Client: What surface of the target does the binder cover?

Consultant: The target is a ketosteroid isomerase-like protein from Armatimonas. The modelled site spans helices, strands and the loops beside them, mixing hydrophobic side chains with polar and charged ones. Every structure and outcome here is computed, with no experimental check.

Client: The target sequence is: MKNGILVLAALAALVPSARADDAQKAIQAQYDKRSAAAAKKDVDGSVAINAPEFVAIGLKGDKRTTAQIKPQLTQVFASIKSYTITTKITKCVVKGDSATVTTQDAVVVVGKGTQESEATSEDTWIKKGGQWLRTQNKLLTSKIKSNKPGN

The starting binder, a 63-residue minibinder, is: MSSSSSIVPSIVVDPDGDFTVYFYFDDDDDEIKEVVEIIMEGLDDEEFRKAMELFSEFIHMLL

Predicted structure:
């Protein structure tokens, strides 16, 4: 019994670093899955990475649930020619089955005109049943890079 | 003087690529029957800039 404690201590020292790297890769894959769904204008696929308790928090502290987001996203996808989002993780802190992630997003919306914008966020994630799900998106910054009118 | 958190400003690009600003009422409110529509037709440069900032903030909250 005493030998099990020593083995756990040695594994804990090695495993946290390896698990953090694996978690970041798995979370990045979830962002990539969301981005691929958005490129197809797939509303359900775009929000599939959200946990049931998910909340988006805007710059002014305004909150939206996935149930509120879905009709808004449906209307946006019906109204534009294309939506492209690329998400890069710039910081990932993993604690067991929880993670806090800082991201940088680049968005291009094409309608009659084109808008390019960037945002940073702090997201929280939980691992449920072997899958990472996003529980919160908190928008930290938003900046328009360009607006090209449709003439 | 009805100030309500049930009003959510949104900007939606219509199918022709024009930008339309919509204000949505909260579904919990019996006042949902009236949707205030602000048509972006005739916006000056400053109004257009503000509308695009609102659009950007809105878009970044959806995904």

Taking that binder as the template, the best design so far, could L63V give it a tighter predicted hold?

Consultant: No, the predicted hold stays similar. Valine shortens the binder's last side chain, but neither version settles into a reliable position on the target, so there are no contacts to compare. The template stays.

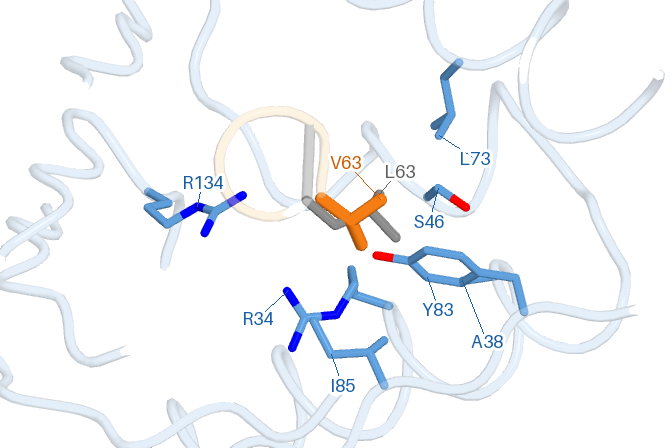
L63V near target R34, L73 and Y83, with the old side chain gray, the new one orange and target residues blue. Each close-up shows one of several predicted models, with close polar atoms joined by dashes; the text follows the consensus of the predictions, so the two can differ.

Client: Does S56A+L62M give better predicted affinity than the template?

Consultant: No, about equal predicted affinity, so neither is kept. In the binder's third helix, alanine removes a hydroxyl and methionine replaces a branched side chain with a flexible one. The binder's placement remains uncertain.

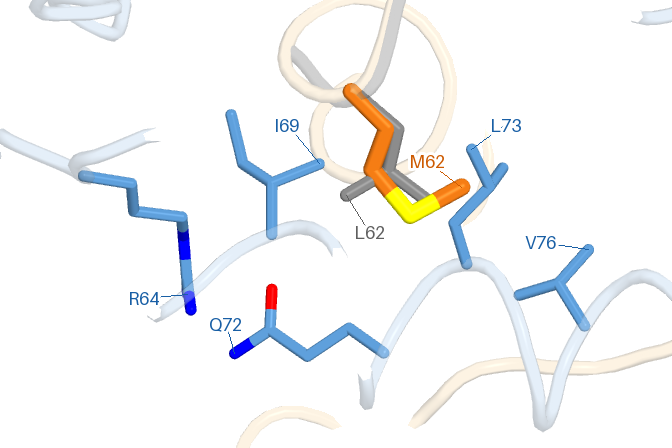
L62M with target I69, Q72 and L73.

Client: With M52Q, would the modelled binder hold on more firmly?

Consultant: No, about as firmly as before in the model. Glutamine makes this third-helix position polar at a similar length, but no dependable binding mode emerges, and M52 stays.

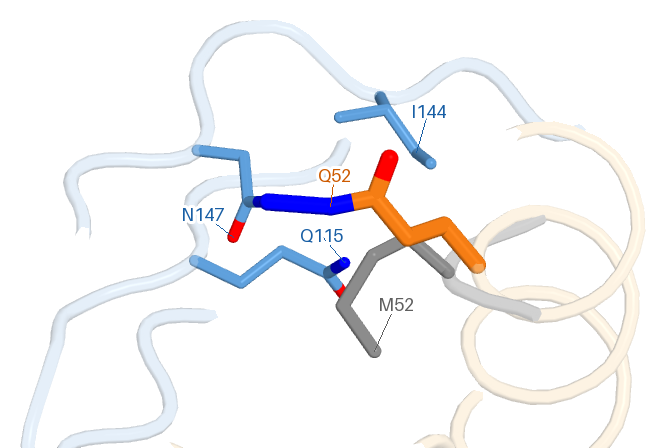
M52Q with target Q115, I144 and N147.

Client: Is L62F likely to make the binder stickier?

Consultant: No, it is predicted to be less sticky and is dropped. A rigid ring may be harder to accommodate than leucine, though without a trustworthy pose for either design that is a guess.

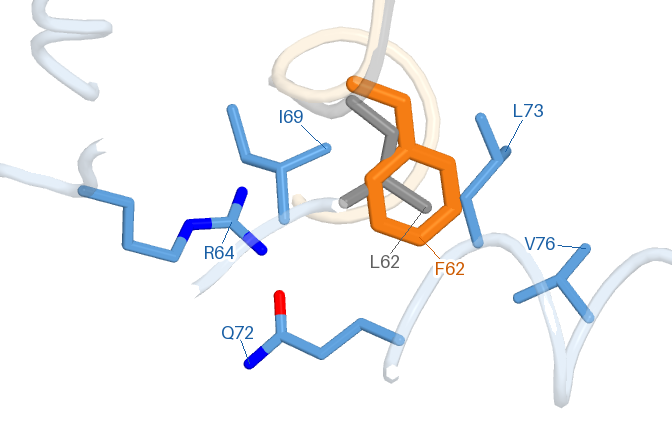
L62F with target I69, Q72 and L73.

Client: Does P9A sacrifice predicted binding strength?

Consultant: No, predicted strength is preserved. Replacing proline frees the backbone of a loop near the binder's start, but the docking is still unresolved and the template is unchanged.

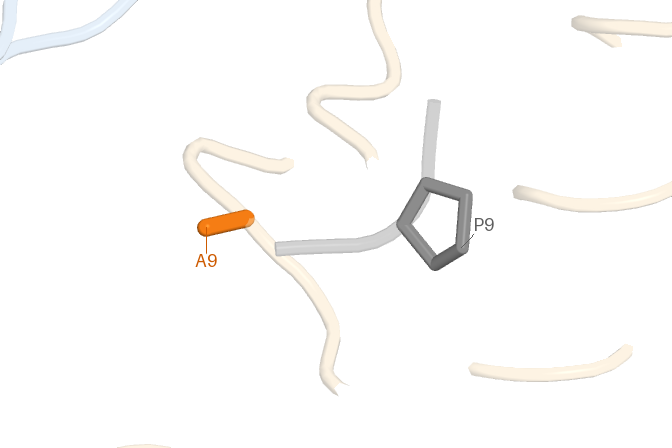
P9A, with the old binder laid onto the new pose and no target residue close enough to draw.

Client: Is predicted binding stronger or weaker with F55Y+L63Y?

Consultant: Weaker, by the prediction, so both are discarded. One adds a hydroxyl in the third helix and the other a large ring at the chain's end. Neither design is placed reliably, and the two effects cannot be separated.

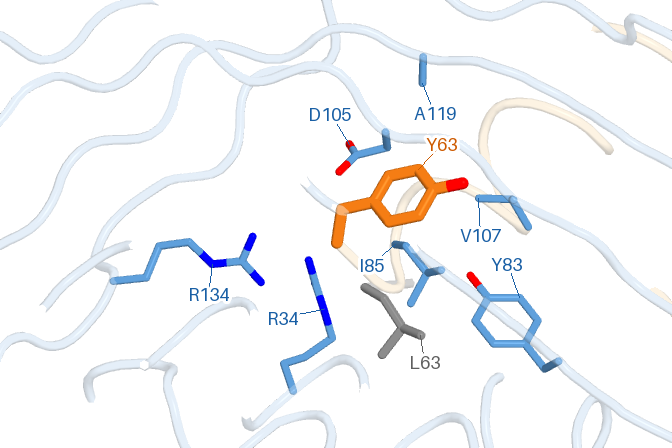
L63Y with target R34, Y83, I85 and R134.

Client: Could V21S tighten the modelled hold?

Consultant: Yes, a tighter hold is predicted, and this becomes the template. The binder now adopts a credible pose. Yet S21, in its first helix, makes no consistent contact with the target. I infer that the small polar side chain acts through the binder's own fold.

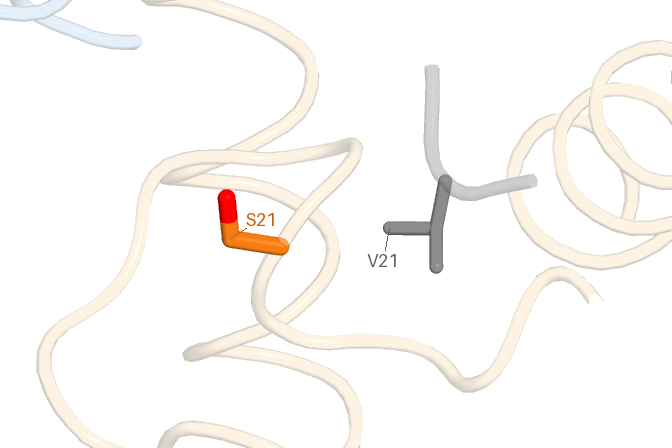
V21S, with the old binder laid onto the new pose and no target residue close enough to draw.

Client: Does E57D+M61L improve on that template's predicted affinity?

Consultant: No, predicted affinity is poorer, and the pair is rejected. In the template's third helix, E57 rests against target L59, while M61 lies across target A56, I57, G58, D62 and R64. Both replacements have less reach, and the pose becomes uncertain. Length may matter at either position or both.

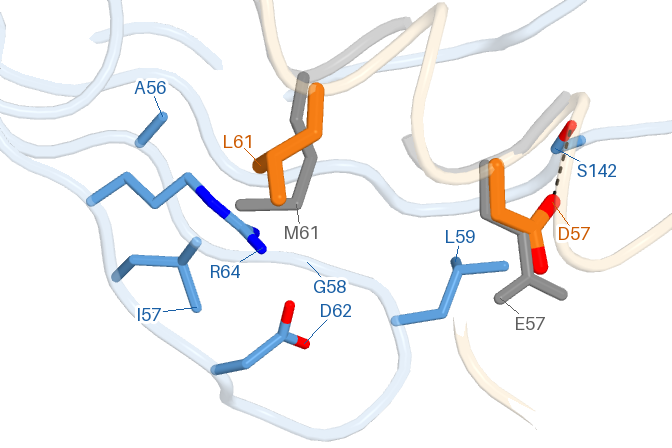
E57D+M61L with target A56, I57, G58, L59, D62 and R64.

Client: With D28I, would the predicted grip be firmer?

Consultant: No, less firm in the prediction, so D28 stays. This binder loop residue has no lasting target contact, yet with isoleucine the pose is no longer dependable. A branched hydrophobe may suit this acidic loop poorly, but the contacts offer no explanation.

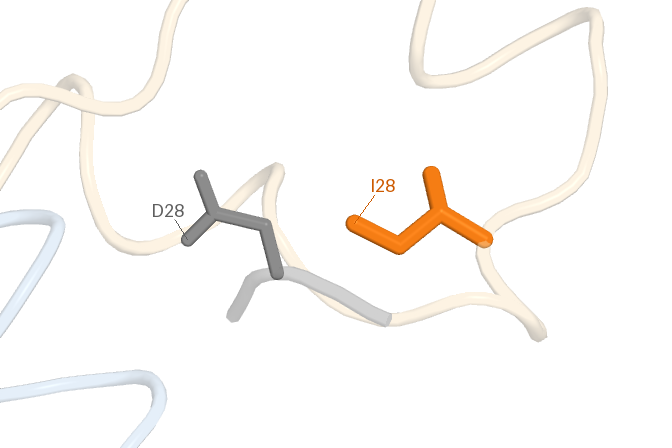
D28I, with the variant laid onto the earlier pose and no target residue close enough to draw.

Client: Is E41D expected to make the binder stickier?

Consultant: No, it is expected to be less sticky. E41, in the binder's second helix, leans on target K112 and forms a salt bridge with it, while its backbone hydrogen-bonds to that of target G150. Aspartate keeps the charge but is one carbon shorter, and the binder loses its defined placement. The extra reach probably lets both interactions coexist. E41 stays.

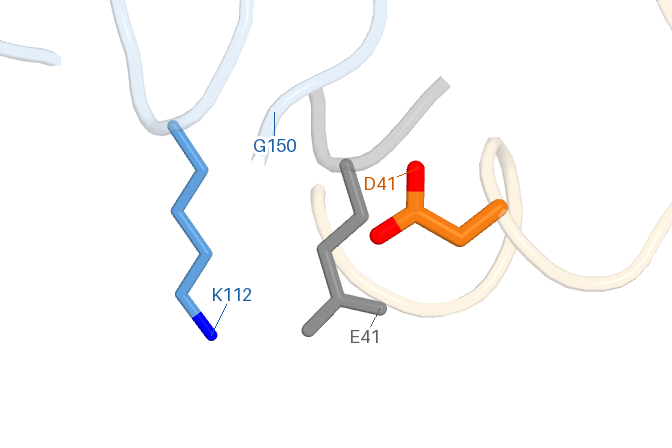
E41D, with the variant laid onto the earlier pose beside target K112 and G150.

Client: Does Y24E cost any predicted strength?

Consultant: No, predicted strength improves, making this the template. Neither tyrosine nor glutamate at this loop position steadily touches the target. Elsewhere, binder K50 is no longer close to target K60. Separating those positive charges may help, though the effect would be indirect.

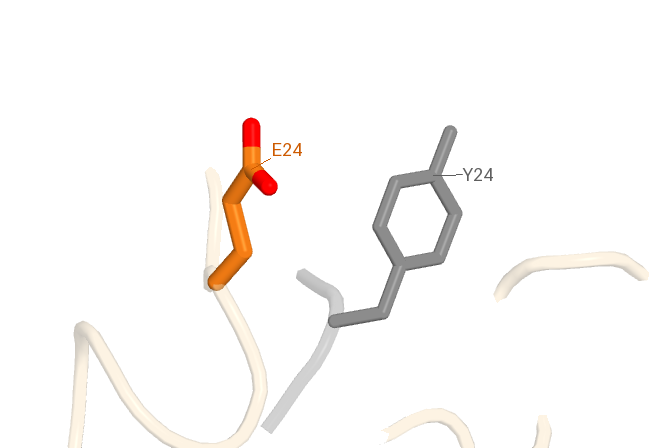
Y24E, with no target residue close enough to draw.

Client: Which word fits the predicted binding of E57Y+L63Q, stronger or weaker?

Consultant: Much weaker, as predicted, and neither is kept. In this template, E57 lies against target L59 and forms a salt bridge with target K60. Binder L63 nestles among target R34, S46, L73, Y83 and I85, its backbone hydrogen-bonding to R34 and R134. Tyrosine removes the charge, glutamine brings a polar amide to a largely hydrophobic pocket, and no reliable pose remains. Either could be responsible.

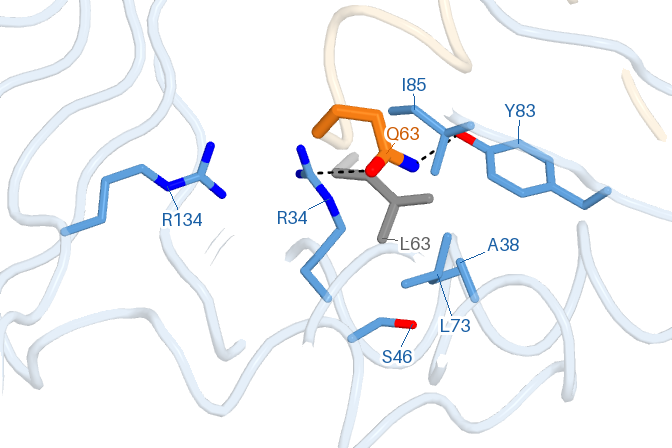
L63Q with target R34, S46, L73, Y83, I85 and R134.

Client: Could I39N give a tighter hold in the model?

Consultant: No, a far looser predicted hold, so I39 stays. It has no regular target contact, yet asparagine leaves the docking uncertain. Asparagine is polar and a poor helix former, so it may unsettle the second helix, which also carries binder E41.

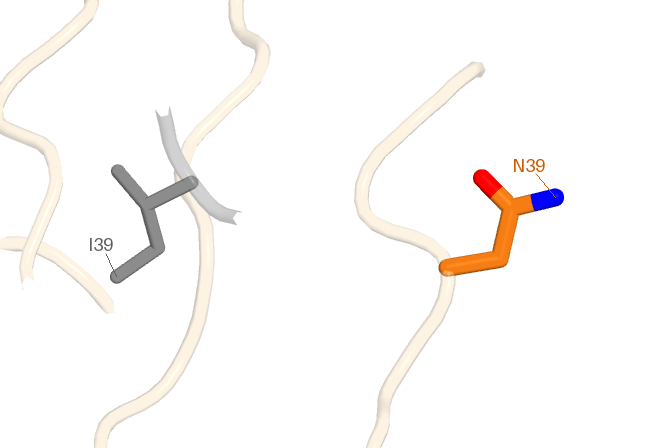
I39N, with the variant laid onto the earlier pose and no target residue close enough to draw.

Client: Does F48A give better computed affinity than the template?

Consultant: Yes, better computed affinity, and it is carried forward. Neither side chain at this third-helix position engages the target consistently, so contacts do not explain the gain. Alanine favors helices, and removing the ring may let the binder pack differently.

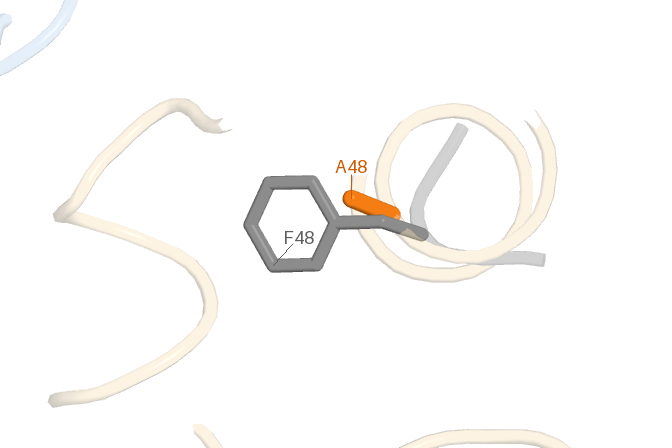
F48A, with no target residue close enough to draw.

Client: With S56T+L63M, would the binder be predicted to hold more firmly?

Consultant: Yes, more firmly in the model, and both enter the template. Binder S56 hydrogen-bonds to target S142, whereas T56 bonds to target Q115, and both touch target I144. Binder M63 keeps the backbone bonds to target R34 and R134 and the packing against R34, L73 and Y83, while trading target S46 for I85.

Elsewhere, binder M52 gains target Q115 and I144 but leaves N147, binder M61 gains target K63, and binder M40 loses target T114. The shift toward hydrophobic partners may help, but neither mutation can be credited alone.

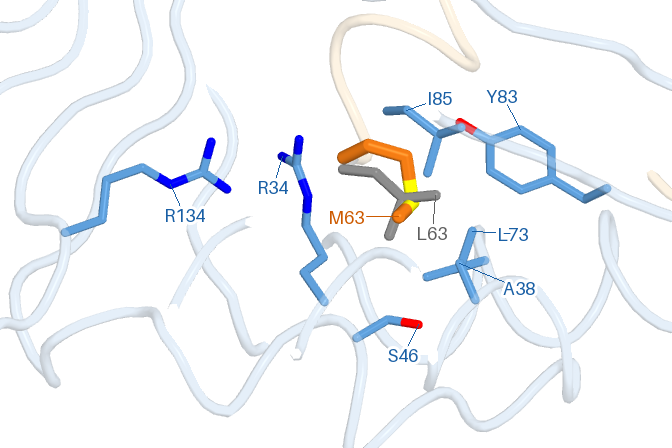
L63M with target R34, S46, L73, Y83, I85 and R134.

Client: Is F19Y likely to make the modelled binder stickier?

Consultant: No, it is predicted to be far less sticky, and F19 stays. Neither ring, in the first helix, contacts the target steadily. However, neighboring binder D18 loses its salt bridge to target R64, along with its contact with the like-charged target D62. Binder M40 picks up target T114 and Q115, and binder M63 picks up target S46, apparently without compensating. The added hydroxyl may shift this part of the binder away from the arginine.

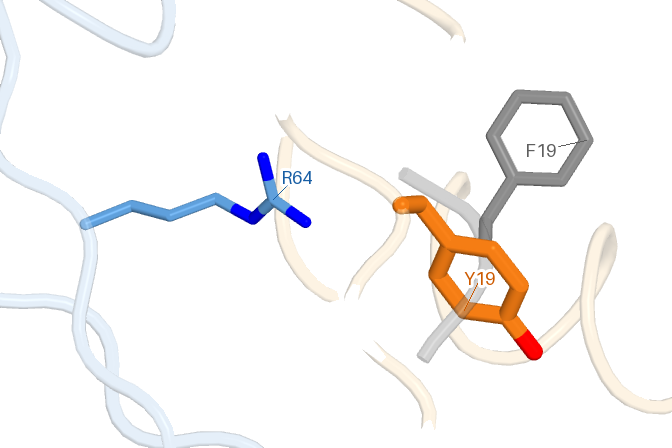
F19Y with target R64.

Client: Does I59L+L62M sacrifice predicted strength?

Consultant: No, predicted strength improves, and both are kept. These third-helix residues retain their partners: position 59 meets target V76 and Y83, and position 62 meets target I69, Q72 and L73. Elsewhere, binder D29 gains target Q72, binder M61 exchanges target K63 for L139, and binder H60 loses target E118.

Reshaped hydrophobic side chains may seat the helix better. L62M makes no clear difference when paired with S56A in the starting binder, so its contribution may depend on context, or the gain may come from I59L.

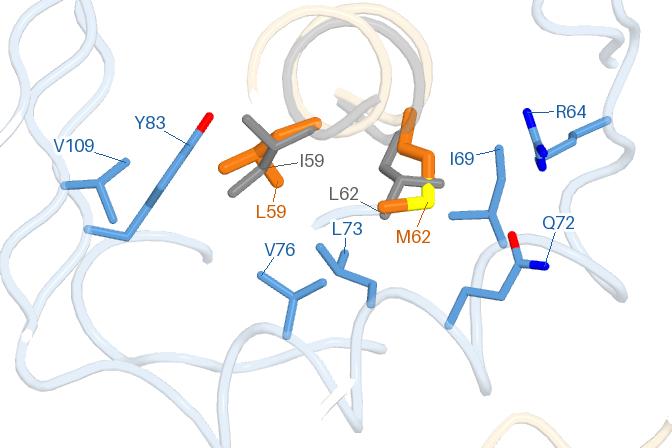
I59L+L62M with target I69, Q72, L73, V76 and Y83.

Client: Which design is best overall?

Consultant: That last one, V21S+Y24E+F48A+S56T+I59L+L62M+L63M. It has a confidently modelled interface and far stronger predicted binding than the start.

Its sequence is: MSSSSSIVPSIVVDPDGDFTSYFEFDDDDDEIKEVVEIIMEGLDDEEARKAMELFTEFLHMMM

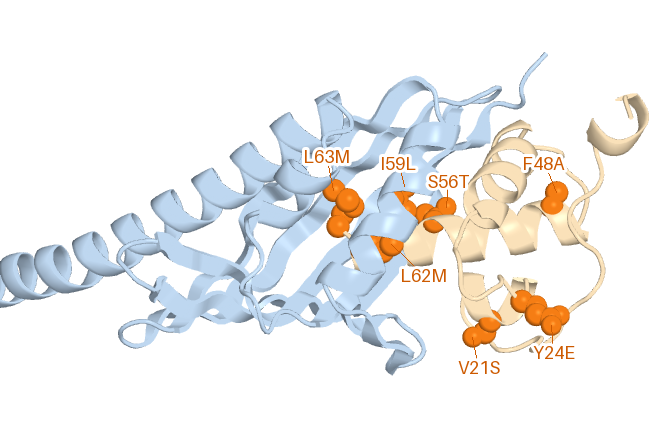
The final complex, with the target pale blue, the binder pale orange and side chains that differ from the start as orange spheres.

Client: So what does this target want from a binder?

Consultant: The predictions favor a hydrophobic third helix and chain end. Binder F55 and L59 cover target V76, M61 spans target A56 to G58, M62 meets target I69 and L73, and M63 sits against target L73 and Y83, with its backbone bonded to R34 and R134. Binder M52 and T56 cover target I144, and M40 in the second helix lies along target V109 to G111.

Around that core, they favor acids facing the target's basic residues: binder D18 at R64, E41 at K112 and E57 at K60. Binder T56 and H60 supply hydrogen bonds to target Q115 and S117. Away from the interface, they prefer the binder's small S21 and A48, acidic E24 and D28, and hydrophobic F19 and I39.

They disfavor shortening binder E41, adding a hydroxyl to F19, making I39 polar or making D28 hydrophobic. The evidence is less firm against a ring at 62, seen only without a reliable pose, and against shorter side chains at 57 and 61 or tyrosine and glutamine in the last helix and tail, where the losses come from paired mutations.